User: The target is a DZANK-type domain-containing protein from Bacillota, possibly just one domain of it.

Target sequence: MIYDDGFAMDVNLRVTQCPKCGNEQFSNEAEFCRICGVSLYNLCEGEDIYDYNGKFDHHEEHKNSGNARFCEKCGRPTYFFKEAFLLPYDDVREEYVERYLKANPTAISGNTVMVLTGVSDDNDDLPF

Starting minibinder: NHHSSGGGPSARARRAEERRRILDQIASNQALLARAERNFDGSEVSLRRVRRPQRIIRWLRRQL

Folding the sequences together gives this model.
Amino acid sequence: MIYDDGFAMDVNLRVTQCPKCGNEQFSNEAEFCRICGVSLYNLCEGEDIYDYNGKFDHHEEHKNSGNARFCEKCGRPTYFFKEAFLLPYDDVREEYVERYLKANPTAISGNTVMVLTGVSDDNDDLPF
Amino acid sequence: NHHSSGGGPSARARRAEERRRILDQIASNQALLARAERNFDGSEVSLRRVRRPQRIIRWLRRQL
Repeated sequence: MIYDDGFAMDVNLRVTQCPKCGNEQFSNEAEFCRICGVSLYNLCEGEDIYDYNGKFDHHEEHKNSGNARFCEKCGRPTYFFKEAFLLPYDDVREEYVERYLKANPTAISGNTVMVLTGVSDDNDDLPF
Repeated sequence: NHHSSGGGPSARARRAEERRRILDQIASNQALLARAERNFDGSEVSLRRVRRPQRIIRWLRRQL
């Protein structure tokens, strides 16, 4: 998996280390880092939920994994992506391909590049 | 899209604020990197804590 650049999470989808300042000391109920104030949860922007009459009911946000740029449930951007704690996926993919091509200079062809961006068993083990 | 020739005062102010924000983010990631290097223990978690700020710093420098 080339998008393994996310933040480690506990079972409740709270980071184990603050994504901004590196603080690891949280109270059991903490939702924010007490040192720098950022959220310890990767909440999406969420979506407004309406009842069957079209009347506003509530706003729903979702906790996401530490590598999520967009919410798996609603597709809206996540907090960690909006705060630039995570690179855009395109930049991560381009860096991965560049490192592979540098390590394997004979693999430079259009078809080979498409194979490299696919899920092969070597994607995570590039020499650099 | 080369925008080195700035527009009026408000465009210049927005660019200066963006540059300051980028520099602050670089400094934050440099601090994270230094902490991660001191605490590196060879685990996958500690490796990711080193590599992520390195990648972000490189990307942020391209935005300057």

Expert: All structures and effects here come from computational prediction, with no binding measured.

User: What does Q25R do to the binder? Gln25, in helix 1, only grazes the target's Glu83 and Ala84.

Expert: The predicted effect is neutral. Arg25 hydrogen-bonds to the Ala84 backbone, but this peripheral contact seems to add little. The starting design remains the baseline.

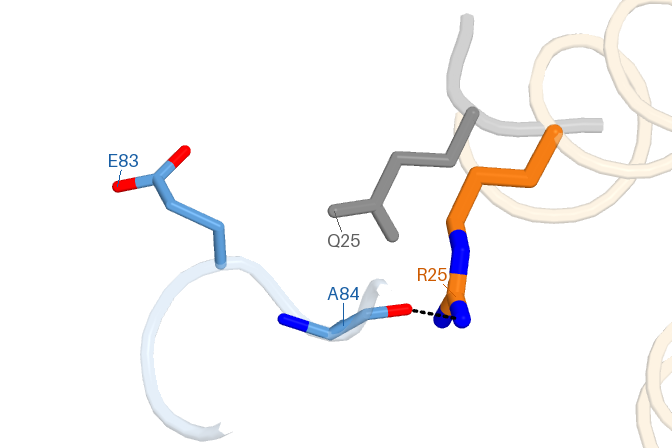
Q25R beside the target's Glu83 and Ala84, with the old side chain gray, the new one orange and target residues blue. Here and below, any dashes link polar atoms that lie close in one sampled model; a bond that most other predictions lack is treated as absent in the text.

User: And I56V? The binder's Ile56, in helix 2, rests against the target's Leu87.

Expert: This has a negative predicted effect, and the mutant cannot be placed reliably on the target. Valine is one carbon shorter and may fill this hydrophobic contact less well. Ile56 stays.

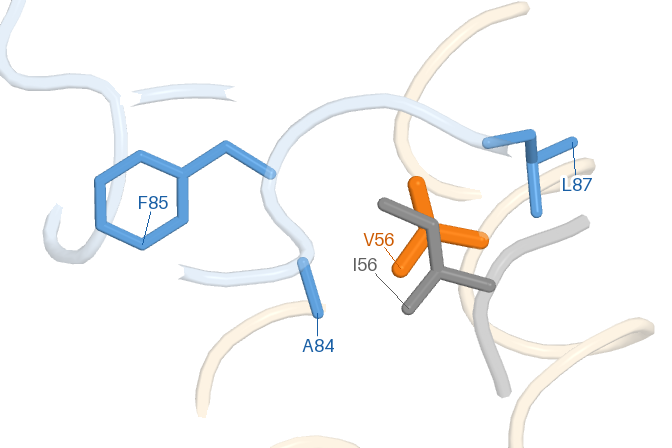
I56V with the target's Ala84, Phe85 and Leu87.

User: What about S28T, where a helix 1 serine just brushes the target's Lys20?

Expert: The prediction is negative, with no dependable binding pose. Threonine's extra methyl may crowd the target's loop, and its branching suits helices poorly. Ser28 is retained.

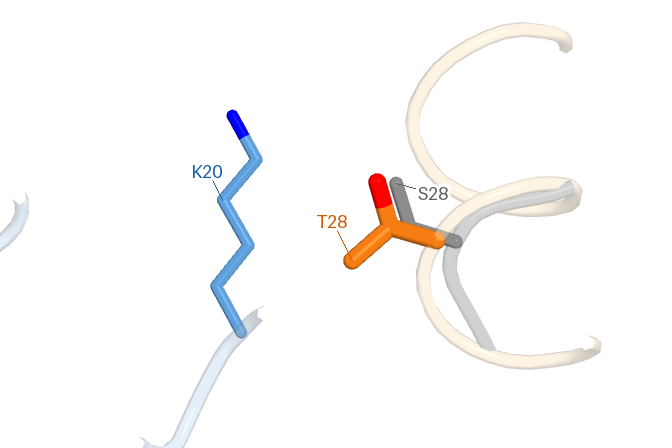
S28T, overlaid on the earlier design's pose, near the target's Lys20.

User: Arg61, in the binder's helix 2, makes no lasting contact with the target. How does R61Q fare?

Expert: Its predicted effect is positive, so this mutant becomes the baseline. Gln61 makes no lasting contact either, leaving the gain unexplained by the interface. Removing a charge may ease repulsion within this arginine-rich helix.

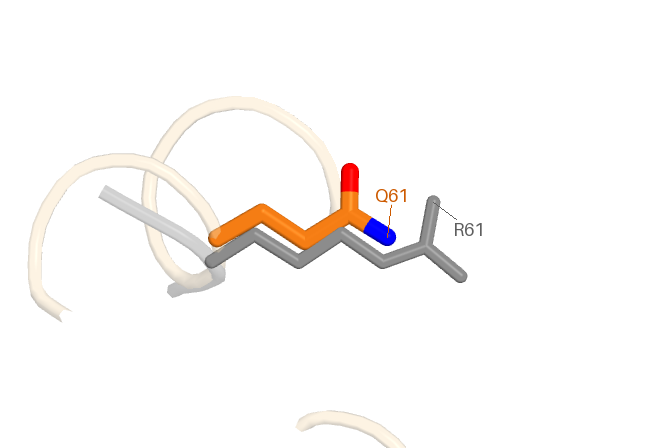
R61Q, with no target residue near enough to draw.

User: Next is R35Q in helix 1. Arg35 lies against the target's Gly22 and hydrogen-bonds to its backbone.

Expert: The predicted effect is strongly positive, and Gln35 joins the baseline. It keeps both interactions, so the contacts alone don't explain the gain. Perhaps a shorter, neutral donor reaches the same backbone with less flexibility to give up.

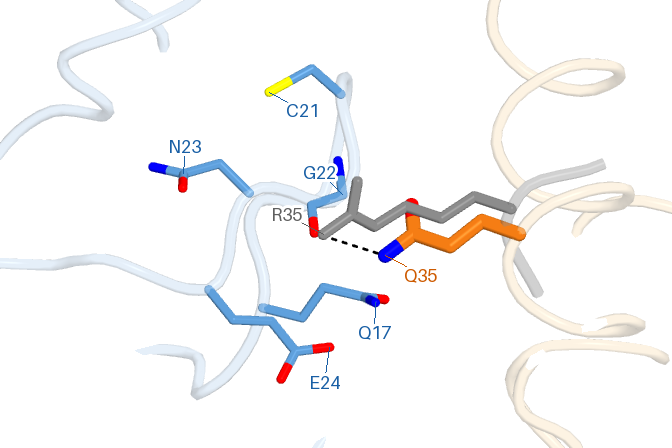
R35Q with the target's Gln17, Cys21, Gly22, Asn23 and Glu24.

User: Suppose Q25R and R55P come together. Gln25 still grazes the target's Glu83 and Ala84. Arg55, in helix 2, packs against the target's Glu95 and Tyr96, forming a salt bridge and a hydrogen bond respectively, but sits near its like-charged Arg99.

Expert: Together they have a positive predicted effect, and both enter the baseline. Arg25 only grazes the same pair, Pro55 keeps just the packing against Glu95, and the binder's Leu32 loses touch with the target's Cys21. Relief of repulsion from Arg99 may outweigh those losses and proline's usual cost in a helix. Q25R was neutral earlier, which hints at the proline, but R55P is not tested alone.

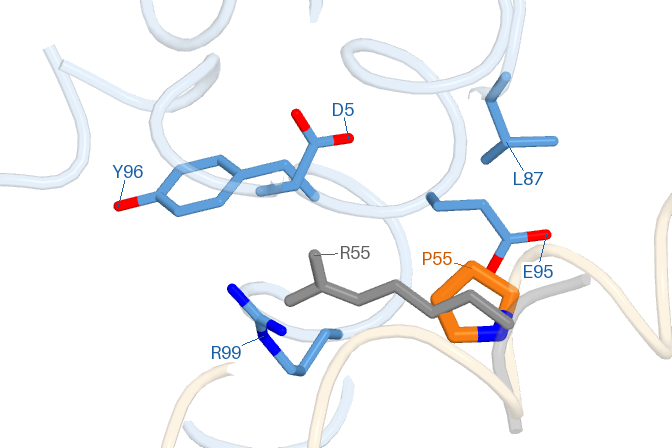
R55P with the target's Asp5, Leu87, Glu95, Tyr96 and Arg99.

User: How about S28N with R49A? Ser28 now hydrogen-bonds to the backbone of the target's Lys20. Arg49, in helix 2, hydrogen-bonds to the target's Thr16 and leans on its Gln17.

Expert: The pair is strongly negative in the prediction, and neither is kept. Asn28 touches Lys20 without the hydrogen bond, and Ala49 has no stable contact, although the binder's Leu32 regains the target's Cys21. Either lost polar anchor could be responsible.

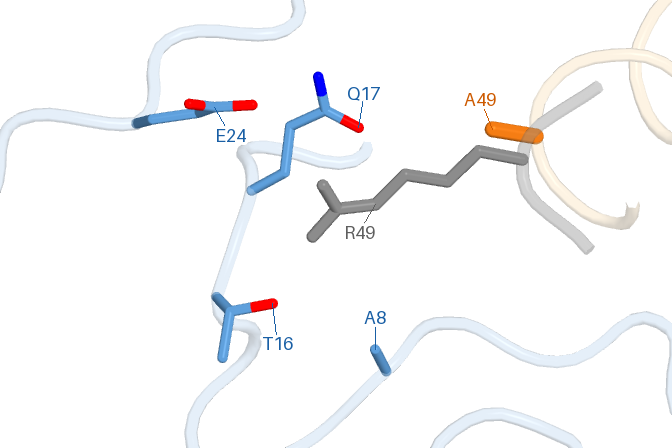
R49A with the target's Ala8, Thr16, Gln17 and Glu24.

User: What happens with Q35W? Gln35 has that packing and backbone hydrogen bond at the target's Gly22.

Expert: A negative effect is predicted, so glutamine stays. Trp35 lies against the target's Gln17 and Glu24 instead, and the binder's Arg49 gains a hydrogen bond to Gln17. These apparently don't replace the Gly22 bond that both arginine and glutamine make.

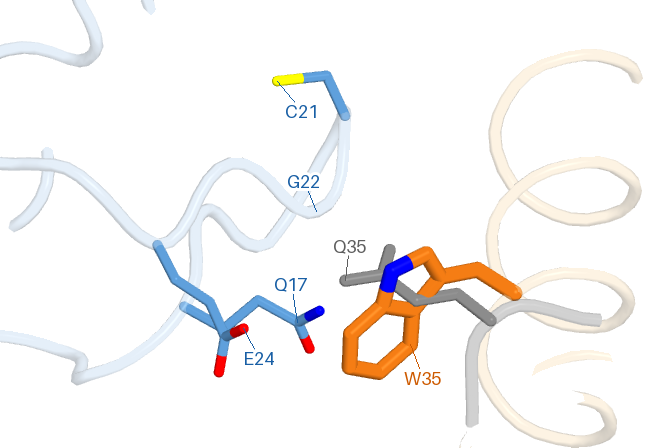
Q35W with the target's Gln17, Cys21, Gly22 and Glu24.

User: What does I56V do on the present baseline, where Ile56 still meets the target's Leu87?

Expert: Here the predicted effect is strongly negative, and isoleucine remains. Val56 still reaches Leu87, as Pro55 now does, and Leu32 touches the target's Cys21. However, the binder's Arg52 loses its hydrogen bond to the backbone of the target's Asp5. The smaller side chain may let the helix settle differently.

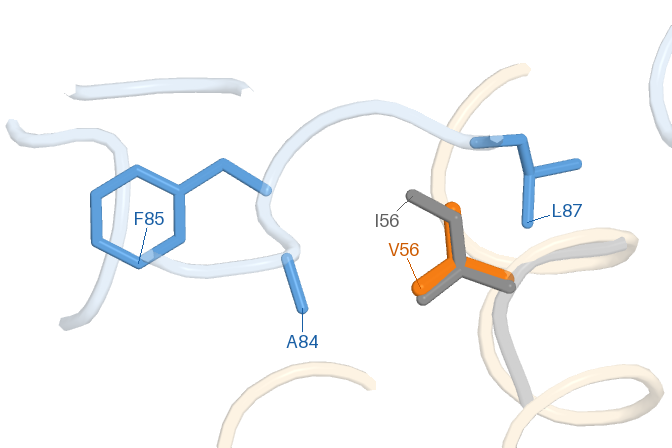
I56V beside the target's Ala84, Phe85 and Leu87.

User: And S28Y with R52Y? Ser28 bonds to the target's Lys20 backbone. Arg52, in helix 2, hydrogen-bonds to the backbone of the target's Asp5 and Gly6 and lies against its Phe7.

Expert: This mutant has a large negative predicted effect and no trustworthy pose, so it is dropped. Tyrosine may be too bulky at 28, and at 52 it lacks arginine's multiple hydrogen-bond donors. Their shares of the loss can't be separated.

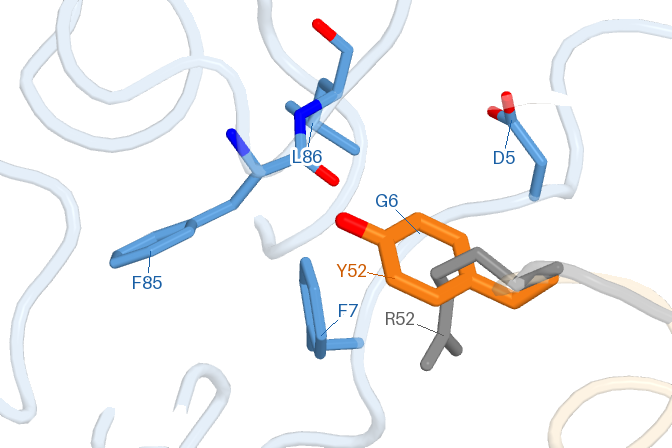
R52Y, overlaid on the earlier design's pose, with the target's Asp5, Gly6, Phe7, Phe85 and Leu86.

User: What about R49K on its own? Arg49 bonds to the target's Thr16 and packs against its Gln17.

Expert: The predicted effect is negative, so Arg49 stays. Lys49 keeps the Gln17 packing and forms a salt bridge with the target's Glu24, but the Thr16 bond goes, as does the bond from the binder's Arg52 to the target's Asp5. Arginine's reach and hydrogen-bond geometry seem to matter beyond its charge.

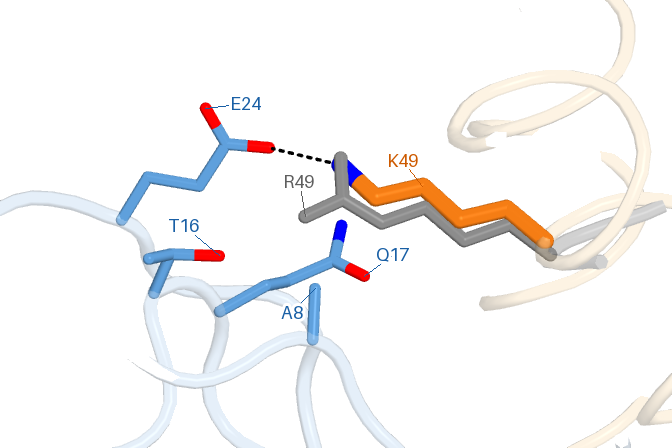
R49K with the target's Ala8, Thr16, Gln17 and Glu24.

User: Leu32, in helix 1, rests on the target's Lys20. What does L32D do?

Expert: It is predicted to be strongly negative, leaving the binder without a reliable placement, and is not adopted. Aspartate might pair with a lysine tip, but leucine probably covers the nonpolar stem, where burying a charge is costly.

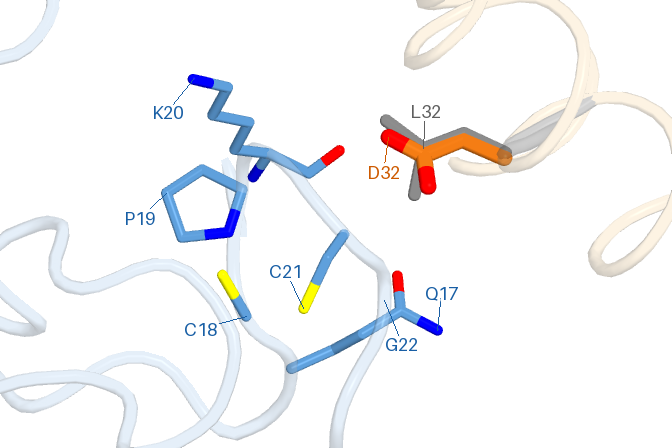
L32D, overlaid on the earlier design's pose, beside the target's Gln17, Cys18, Pro19, Lys20, Cys21 and Gly22.

User: And A27Q? Ala27, in helix 1, has no persistent target contact.

Expert: The effect is predicted to be neutral, and the baseline is unchanged. Gln27 has none either, so it probably faces solvent. The binder's Arg49 picks up a hydrogen bond to the target's Gln17 without evident benefit.

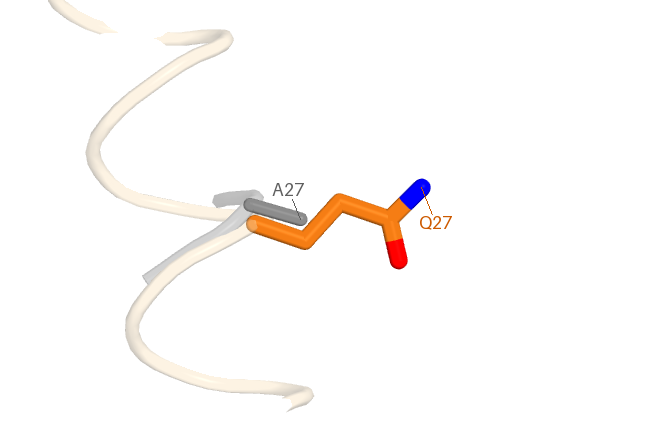
A27Q, with no target residue within drawing range.

User: How does P55H turn out? Pro55 sits against the target's Glu95.

Expert: The prediction shows a large negative effect, so proline stays. His55 touches more of the target, at Leu87, Val92 and Glu95, and Leu32 regains the target's Cys21. Yet the binder's Ser28 loses its bond to the target's Lys20 backbone. A larger residue here may shift the whole binder.

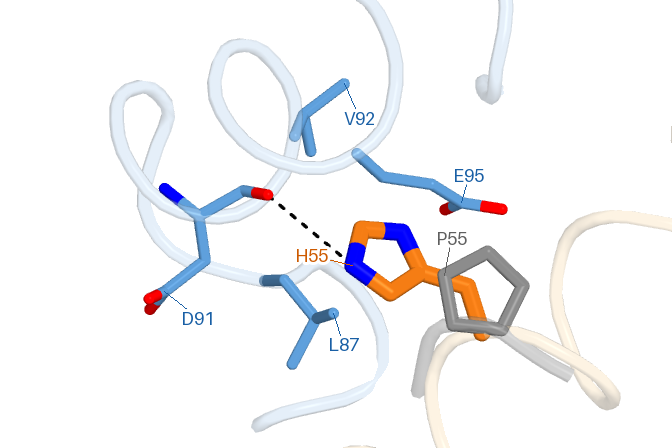
P55H with the target's Leu87, Asp91, Val92 and Glu95.

User: What about S28W alone, replacing the serine that bonds to the target's Lys20 backbone?

Expert: Strongly negative is the predicted effect, with no credible pose, and Ser28 is kept. Every replacement tried here is larger than serine, and the results fit a tight space that suits a small hydroxyl.

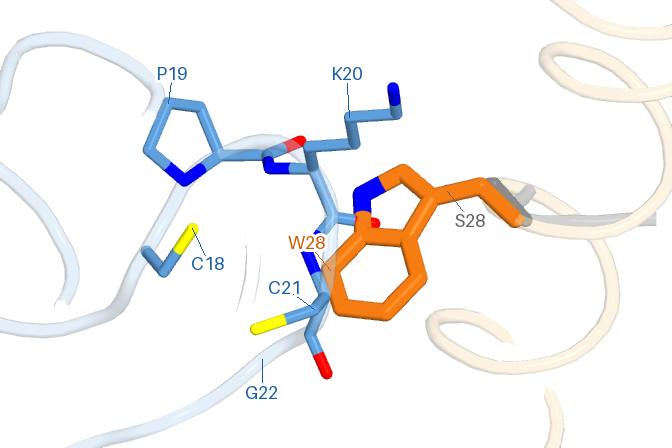
S28W, overlaid on the earlier design's pose, with the target's Cys18, Pro19, Lys20, Cys21 and Gly22.

User: And R58Y? Arg58, in helix 2, forms a salt bridge with the target's Glu95.

Expert: Its predicted effect is strongly negative, and the mutant's position on the target is uncertain. Neutral tyrosine cannot form that salt bridge, which probably helps hold this end of the helix. Arg58 stays.

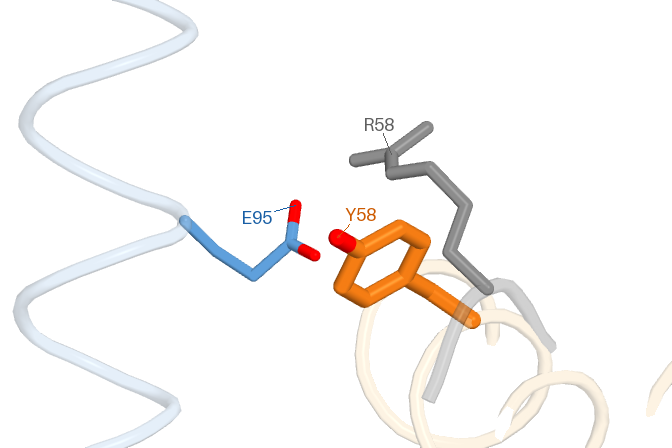
R58Y, overlaid on the earlier design's pose, near the target's Glu95.

User: Which design is best overall, and what does this target want?

Expert: The best carries Q25R, R35Q, R55P and R61Q. It is predicted to be far better than the start, with a confidently modelled interface.

Final design: NHHSSGGGPSARARRAEERRRILDRIASNQALLAQAERNFDGSEVSLRRVRRPQPIIRWLQRQL

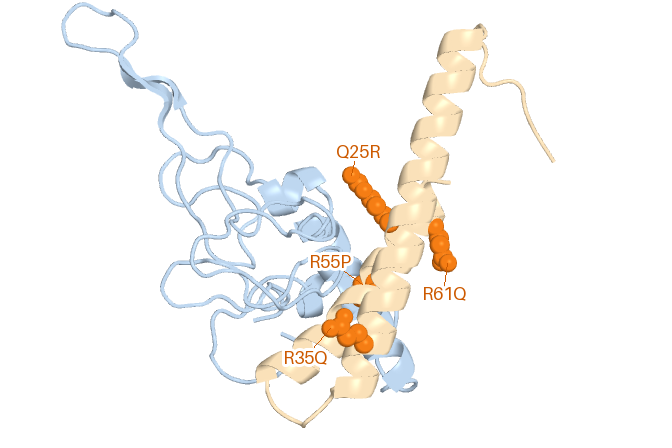
The final complex, with the target pale blue, the binder pale orange and side chains that differ from the start as orange spheres.

On binder helix 1, the predictions favor a small hydroxyl at 28 and leucine at 32 against the target's Lys20, with glutamine at 35 bonding to its Gly22 backbone.

On helix 2, they favor arginine at 49 for the target's Thr16 and Gln17, isoleucine at 56 for Leu87, and arginine at 58 for Glu95. Compact proline at 55 and neutral glutamine at 61 also look favorable, as does Arg52 against the target's Asp5 to Phe7, though 52 was only changed in a pair.

Other modelled contacts remain untested: binder Asp24 with target Lys20, Val45 with Ala8, Arg48 with Asp4, Trp59 with Leu87, Pro88 and Asp91, and Arg62 with Asp91 and Glu95.

The predictions argue against bulk at 28 or 55, aspartate at 32, aromatics at 35 or 58, and shorter side chains at 49 or 56. Extra contacts tend not to pay when an existing backbone hydrogen bond is lost.